The target is a phage protein.

Target sequence: MKIKPIASNMTELTVPNAVVLFSYETPVACESNGTYYRTEYKWSQTTTRHINKWLDGVVAEIKPQEFFNNLVGA

Starting nanobody, numbered sequentially like the target: QVQLVESGGGLVQAGGSLRLSCAASGYTSNLFIVGWFRQAPGKEREGVAAMLWRSGGTLYADSVKGRFTISRDKGKNTVYLQMDSLKPEDTATYYCAAVTLRPHEPDELHWGQGTQVTVSS

In silico complex, binder last:
Amino acid sequence: MKIKPIASNMTELTVPNAVVLFSYETPVACESNGTYYRTEYKWSQTTTRHINKWLDGVVAEIKPQEFFNNLVGA
Amino acid sequence: QVQLVESGGGLVQAGGSLRLSCAASGYTSNLFIVGWFRQAPGKEREGVAAMLWRSGGTLYADSVKGRFTISRDKGKNTVYLQMDSLKPEDTATYYCAAVTLRPHEPDELHWGQGTQVTVSS
Repeated sequence: MKIKPIASNMTELTVPNAVVLFSYETPVACESNGTYYRTEYKWSQTTTRHINKWLDGVVAEIKPQEFFNNLVGA
Repeated sequence: QVQLVESGGGLVQAGGSLRLSCAASGYTSNLFIVGWFRQAPGKEREGVAAMLWRSGGTLYADSVKGRFTISRDKGKNTVYLQMDSLKPEDTATYYCAAVTLRPHEPDELHWGQGTQVTVSS
């Protein structure tokens, strides 16, 4: 398990099966087995910018917010 | 800035237990993640347990699941690591670490000084 602050209010958490992006305290995107996922829920313009910056042009599959919450026990 | 102080390390026989404490002080209103890491000689530092401070969500490395329990006392700004069924492989320096939100300076993990855990066979 690794915890990596990557920018202001953006944190990567590496768990056994995924790398999870937090925007502030919210898990909002992840990478698992080479596939990228992003939340369908619109939290804020800032969170959308964090997701887009983290994805860096990679196309992500859309998932419900609960998918990300379950990855981090939230 | 947040300051972290670990305690509770020591020498214990295999199969024994220890409880580590991490007291947070200073700027604690912005705590996001508090976790436990360990580093054995010649190995990389690895995260063993973490807690999402506000929600209480917990995460564990596979190597410690079912043996270690992270918990907190929000009133004392303290995080605990209960370590049960200890093995010689758990011998390491254990560090408390925290992520805070809206840092005024470069984003980084805030680290404690570490506490030694030695598990004898």

All structures and binding effects here are computed, not measured, and may be mistaken.

What do the binder edits F32→H, R102→N and D107→P do together? In CDR1, F32 lies against target T11, F22 and E25; in CDR3, R102's backbone hydrogen-bonds to target N9, while D107 skims P5 and A7 through N9.

Prediction: The variant ranks lower in silico. H32 bonds to target Y24's backbone but leaves T11, N102 loses the N9 bond, and P107 meets P5 and N9. No edit can be blamed individually.

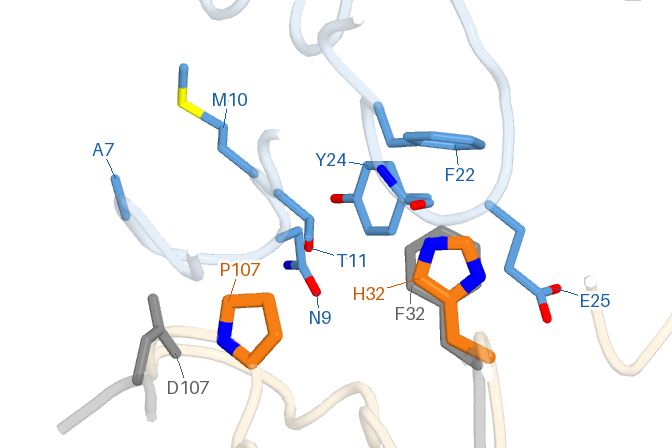
F32→H and D107→P near target N9, T11, F22 and Y24, with old side chains gray, new ones orange and target residues blue. Throughout, dashed lines are the polar contacts of just the one model drawn; the text follows the consensus of the predictions, so the two can differ.

What about F32→M alone, replacing the ring against target T11, F22 and E25?

Prediction: The edit is predicted to be deleterious. Methionine reaches the same residues, so a flexible chain probably fits them less well than a flat ring.

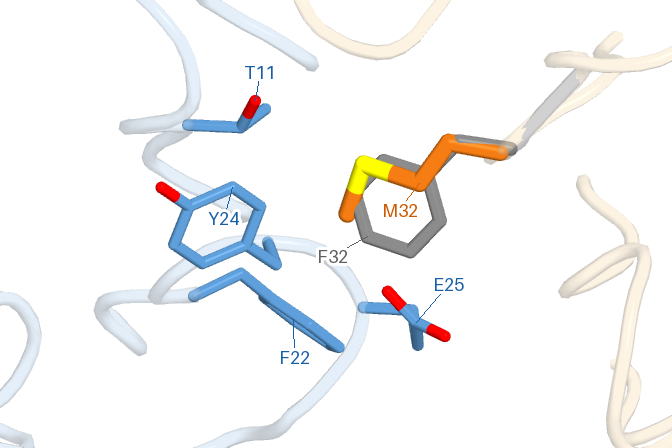
F32→M beside target T11, F22, Y24 and E25.

How does L59→S fare in CDR2, where leucine touches target L13 and V72?

Prediction: Predicted affinity rises, and this variant becomes the parent sequence. S59 rests against target V15 instead. Leucine may crowd this spot despite its nonpolar neighbors.

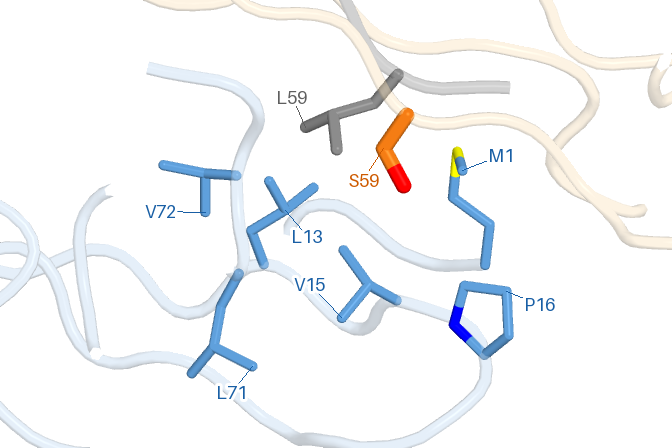
L59→S beside target L13, V15 and V72.

What follows from I33→V, shortening a CDR1 side chain that contacts target I3?

Prediction: The variant underperforms in silico. Valine still reaches I3, but the framework loses G47's backbone bond with target M1 and D62's contact with P16. The missing methyl group may change how the binder sits.

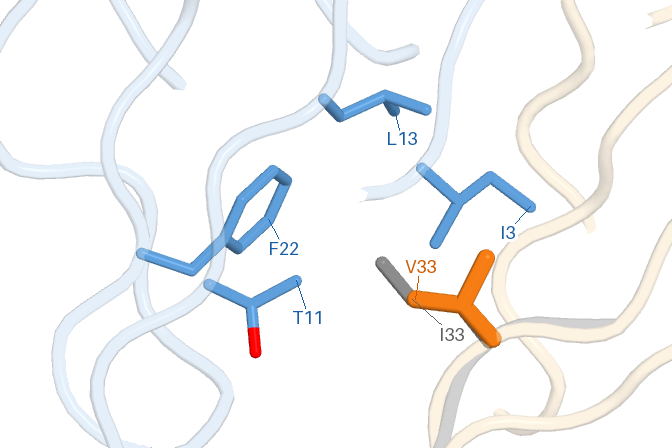
I33→V near target I3, T11, L13 and F22.

What if R54→S and G57→Y in CDR2 accompany L101→N in CDR3? R54 forms a salt bridge with target E25, G57 grazes V72 through A74, and L101 leans on Y24 and E25.

Prediction: Predicted affinity falls sharply. Y57 gains target V15, V72, G73 and a bond to L71's backbone, but the salt bridge and position 101's packing disappear. Loosening the hold around E25 is a plausible cause, though the edits are not separated.

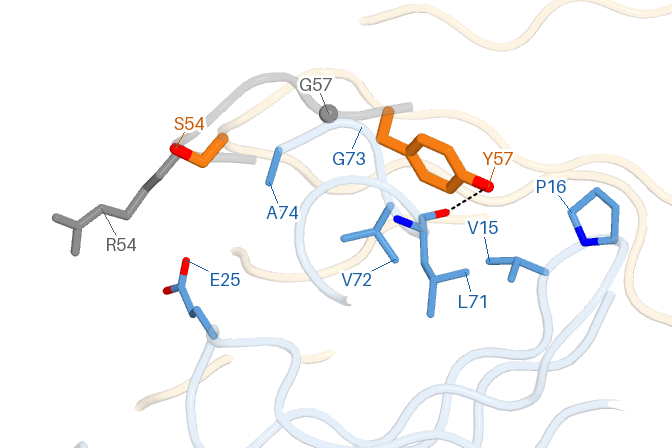
G57→Y and R54→S with target V15, E25, L71, V72 and G73.

How about I33→D, putting a charge on the side chain that meets target I3?

Prediction: The edit is predicted to be strongly deleterious, and the binder cannot be placed reliably. A carboxylate would probably shed water here without finding a compensating partner.

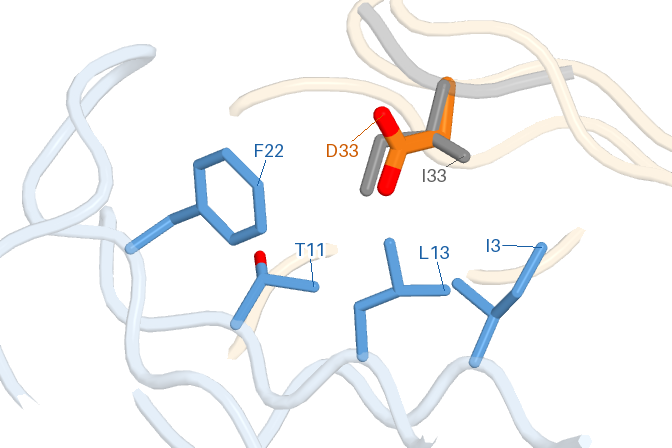
I33→D, overlaid on the parent's pose, near target I3, L13 and F22.

What does F32→L do at the site formed by target T11, F22 and E25?

Prediction: It ranks far lower in silico. Of those residues, L32 keeps only E25. Although binder I33 gains target L13 and V99 gains T11, these contacts apparently cannot replace the ring's fit against F22.

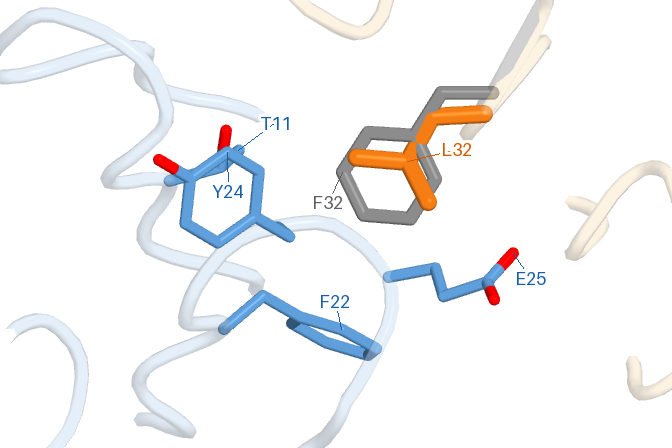
F32→L beside target T11, F22 and E25.

And F32→L combined with A50→Y and D107→P? F32 contacts target T11, F22 and E25, A50 in CDR2 brushes M1, I3 and L13, and D107 skims P5 and N9.

Prediction: The variant underperforms in silico and adopts a different pose. L32 moves to target V72 and A74, Y50 to V15 and P16, and P107 to I3, T11 and F22. This rearrangement says little about each edit in the original site.

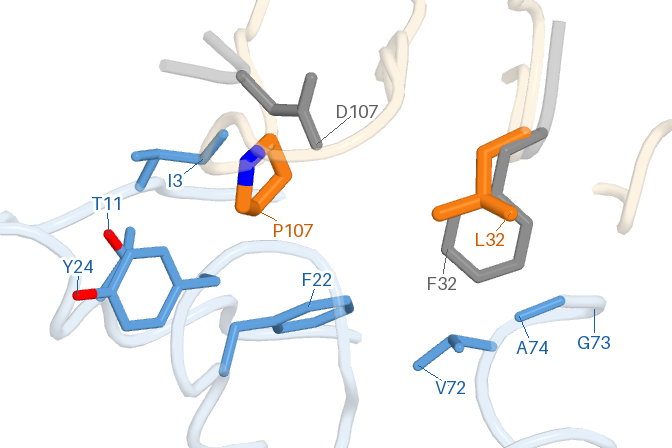
F32→L and D107→P near target I3, T11, F22, V72 and A74, with the old binder overlaid on the new pose.

What comes of A50→V, where alanine only just reaches target M1, I3 and L13?

Prediction: The edit is predicted to be beneficial and joins the parent sequence. Valine nestles against those residues, and binder T58 gains a backbone bond with target V72. A modestly larger side chain probably fills a nonpolar gap.

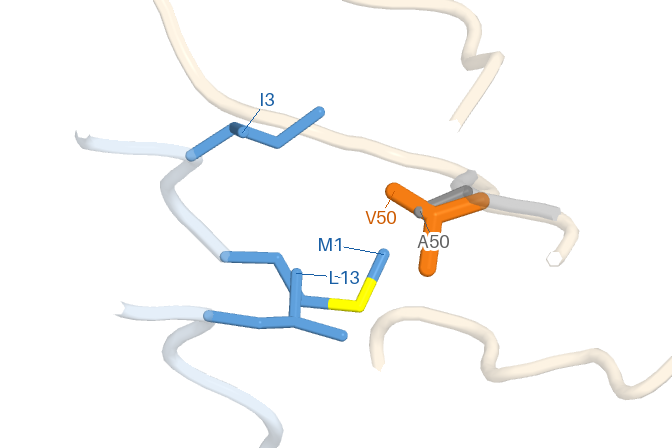
A50→V among target M1, I3 and L13.

How do I33→T, S59→T and V99→R fare? I33 now lies loosely by target I3 and T11, S59 by M1, V15 and P16, while V99 in CDR3 contacts P5.

Prediction: Predicted affinity falls steeply, and no dependable pose emerges. Polarity at 33 or a bulky charge at 99 could disturb nonpolar packing, but the cause is unresolved.

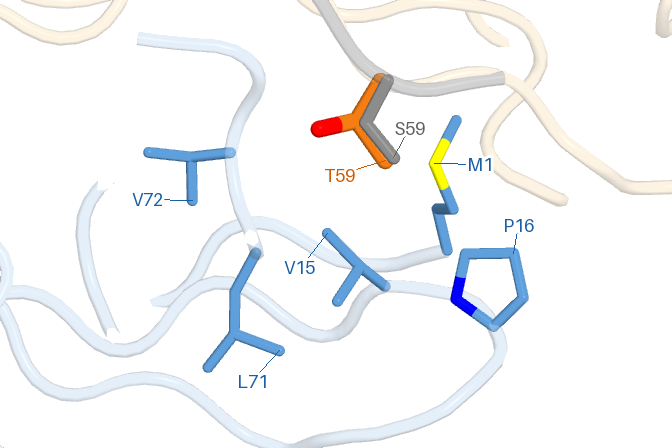
S59→T, overlaid on the parent's pose, near target M1, V15 and P16.

What happens with S55→N, R102→S and D107→N? S55 in CDR2 grazes target A74, R102 now has no stable partner, and D107 hydrogen-bonds to N9's backbone.

Prediction: The variant outperforms in silico, and all three edits enter the parent sequence. N107 keeps the N9 bond and adds bonds to target T11 and A7's backbone. S102's backbone bonds to S8 and N9, and binder P103 and P106 engage S8 and A7. N55 makes no lasting contact, while T58's bond shifts to target G73. The richer CDR3 network probably explains the gain, though no edit is isolated.

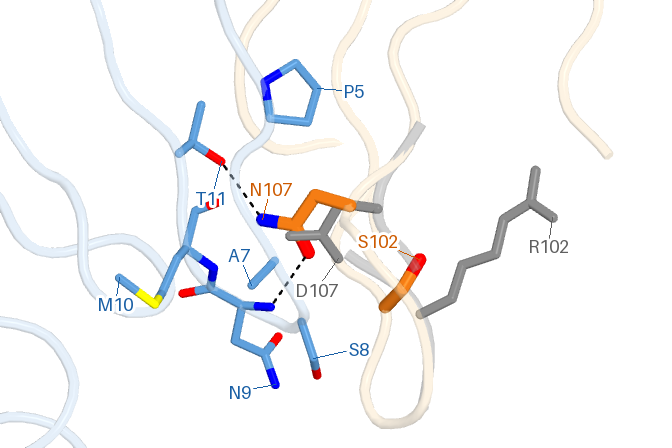
D107→N and R102→S beside target A7, S8, N9 and T11.

What does a larger ring, F32→W, do against target T11, F22 and E25?

Prediction: It ranks much lower in silico. Tryptophan keeps the same partners, and binder T58's bond returns to target V72. The contacts do not explain so large a drop; the site may favor phenylalanine's particular shape.

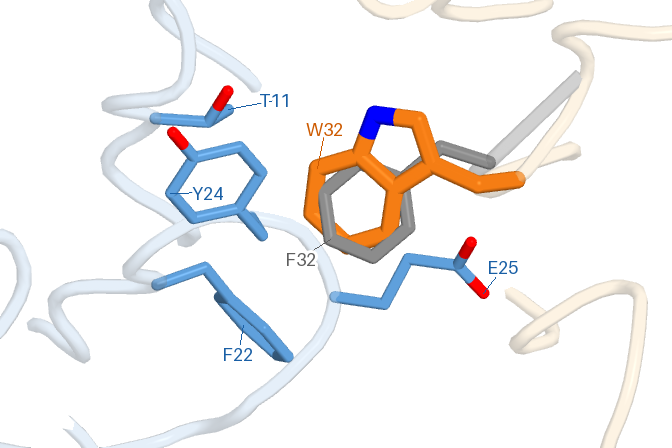
F32→W beside target T11, F22 and E25.

What about G57→S, S59→Y and P103→Q? G57 brushes target V72 and G73, S59 touches V15, and P103's backbone in CDR3 bonds to S8.

Prediction: The combination is predicted to be highly deleterious. S57 bonds to target V72's backbone, Y59 adds V72, and Q103 keeps S8. However, binder V50 loses target L13 and T58 loses G73. Bulk at 59 may displace CDR2, although the other edits could contribute.

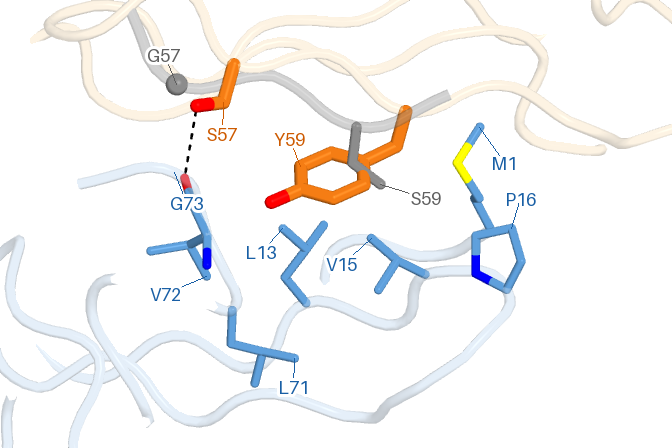
S59→Y and G57→S near target L13, V15, V72 and G73.

What results from T58→W, N107→I and L109→K? T58 in CDR2 pairs with target G73's backbone, N107 bonds to A7, N9 and T11, and L109 in CDR3 rests on P5.

Prediction: Predicted affinity falls. W58 keeps its bond and K109 adds one to target I3's backbone. I107 spreads over P5 and A7 through M10, but its hydrogen bonds vanish along with binder S102's. This loop seems to reward polar pairing over nonpolar coverage, though the edits are confounded.

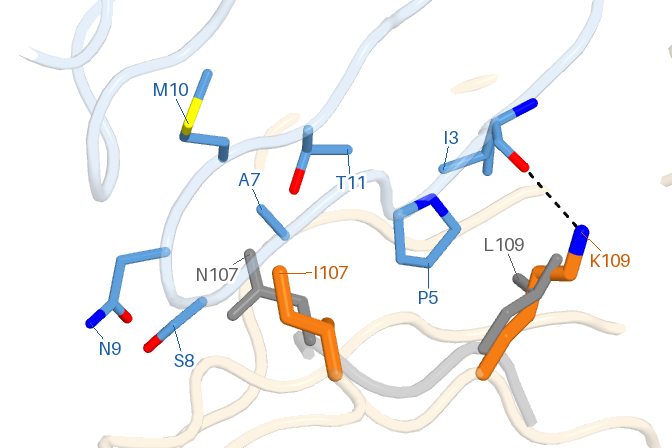
N107→I and L109→K along target I3, P5, A7, N9 and T11.

How does P106→V fare in CDR3, where proline touches target A7?

Prediction: The edit is predicted to be neutral and is not kept. Valine also reaches target P5 and I6, but these additions may be too peripheral to matter.

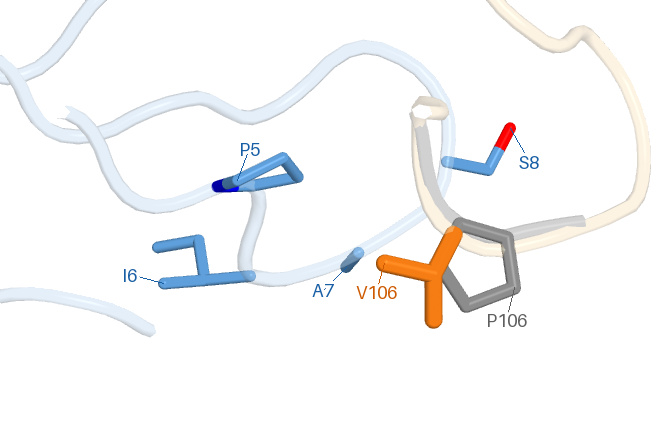
P106→V beside target P5, I6 and A7.

What if F32→N accompanies the reversions V50→A and S59→L? F32 contacts target T11, F22 and E25, V50 meets M1 and L13, and S59 meets V15.

Prediction: The variant underperforms badly in silico. N32 trades the ring's packing for a bond to target Y24's backbone, A50 loses L13, and L59 spreads across M1, L13, V15 and V72. The earlier single edits suggest that all three positions could contribute.

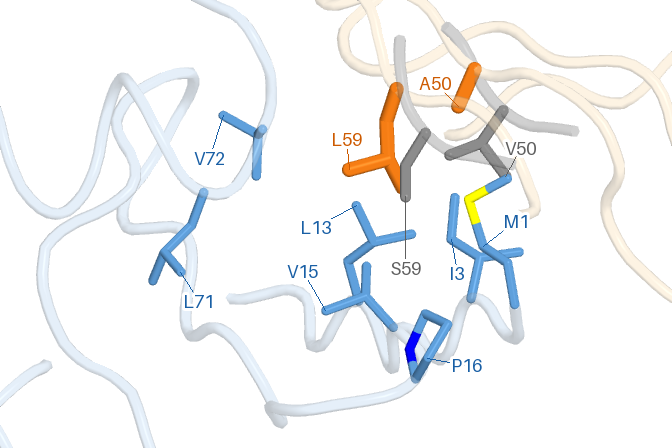
S59→L and V50→A near target M1, L13, V15 and V72.

What does G57→L do, where glycine only skims target V72 and G73?

Prediction: Predicted affinity is essentially unchanged, and the parent sequence stays. Leucine settles against those residues, suggesting room for a side chain but little reward.

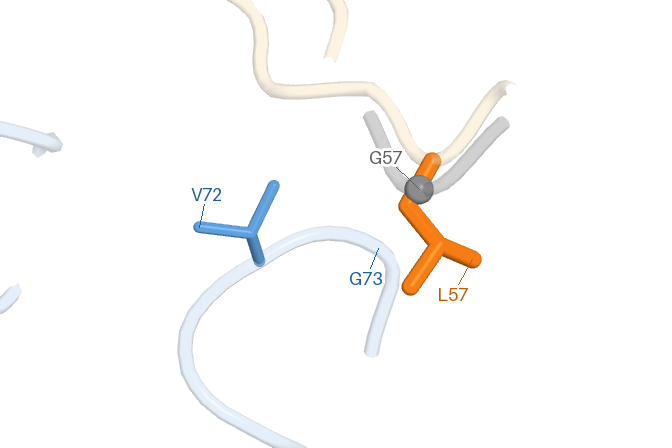
G57→L beside target V72 and G73.

And E105→S in CDR3, where glutamate lies loosely by target A7 and S8?

Prediction: It ranks about level in silico and is not adopted. Serine is equally detached, so the charge probably contributes little.

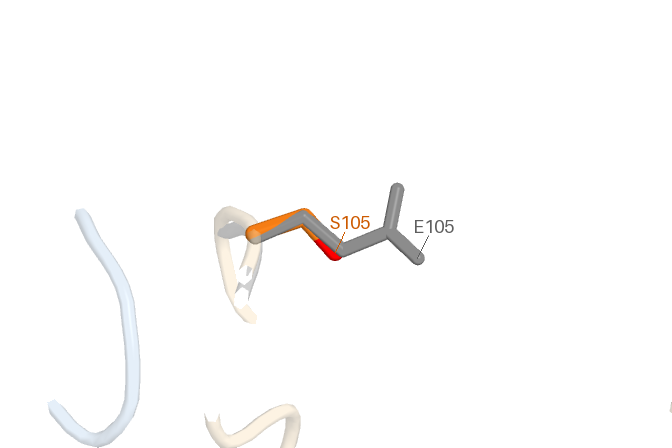
E105→S, with no target residue near enough to draw.

The best design carries A50→V, S55→N, L59→S, R102→S and D107→N. It ranks far higher in silico than the starting nanobody, with a confidently modelled interface.

Final sequence: QVQLVESGGGLVQAGGSLRLSCAASGYTSNLFIVGWFRQAPGKEREGVAVMLWRNGGTSYADSVKGRFTISRDKGKNTVYLQMDSLKPEDTATYYCAAVTLSPHEPNELHWGQGTQVTVSS

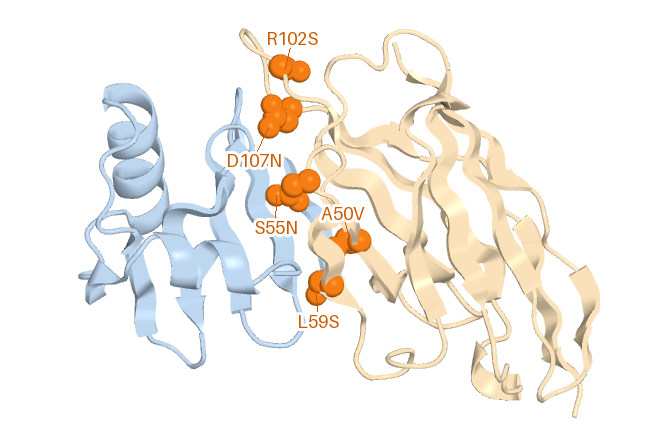
The final complex, with the target pale blue, the binder pale orange and changed side chains as orange spheres.

For this target, the predictions favor phenylalanine at binder position 32, against target T11, F22 and E25. They favor isoleucine at 33, a compact nonpolar valine at 50 against target M1 and L13, and a small serine at 59 beside V15. In CDR3, they favor the polar pair S102 and N107, hydrogen-bonding to target A7, S8, N9 and T11.

The modelled interface also retains binder R54's salt bridge with target E25, L101 against Y24, L52 against F22 and V72, F37 and V99 against I3, and L109 against P5, though none is tested alone. Binder positions 57, 105 and 106 tolerate the single edits tried there.

The predictions argue against replacing F32, shortening or charging position 33 and, less certainly, adding bulk at 59 or trading CDR3's hydrogen bonds for nonpolar surface. Extra contacts alone do not ensure higher predicted affinity.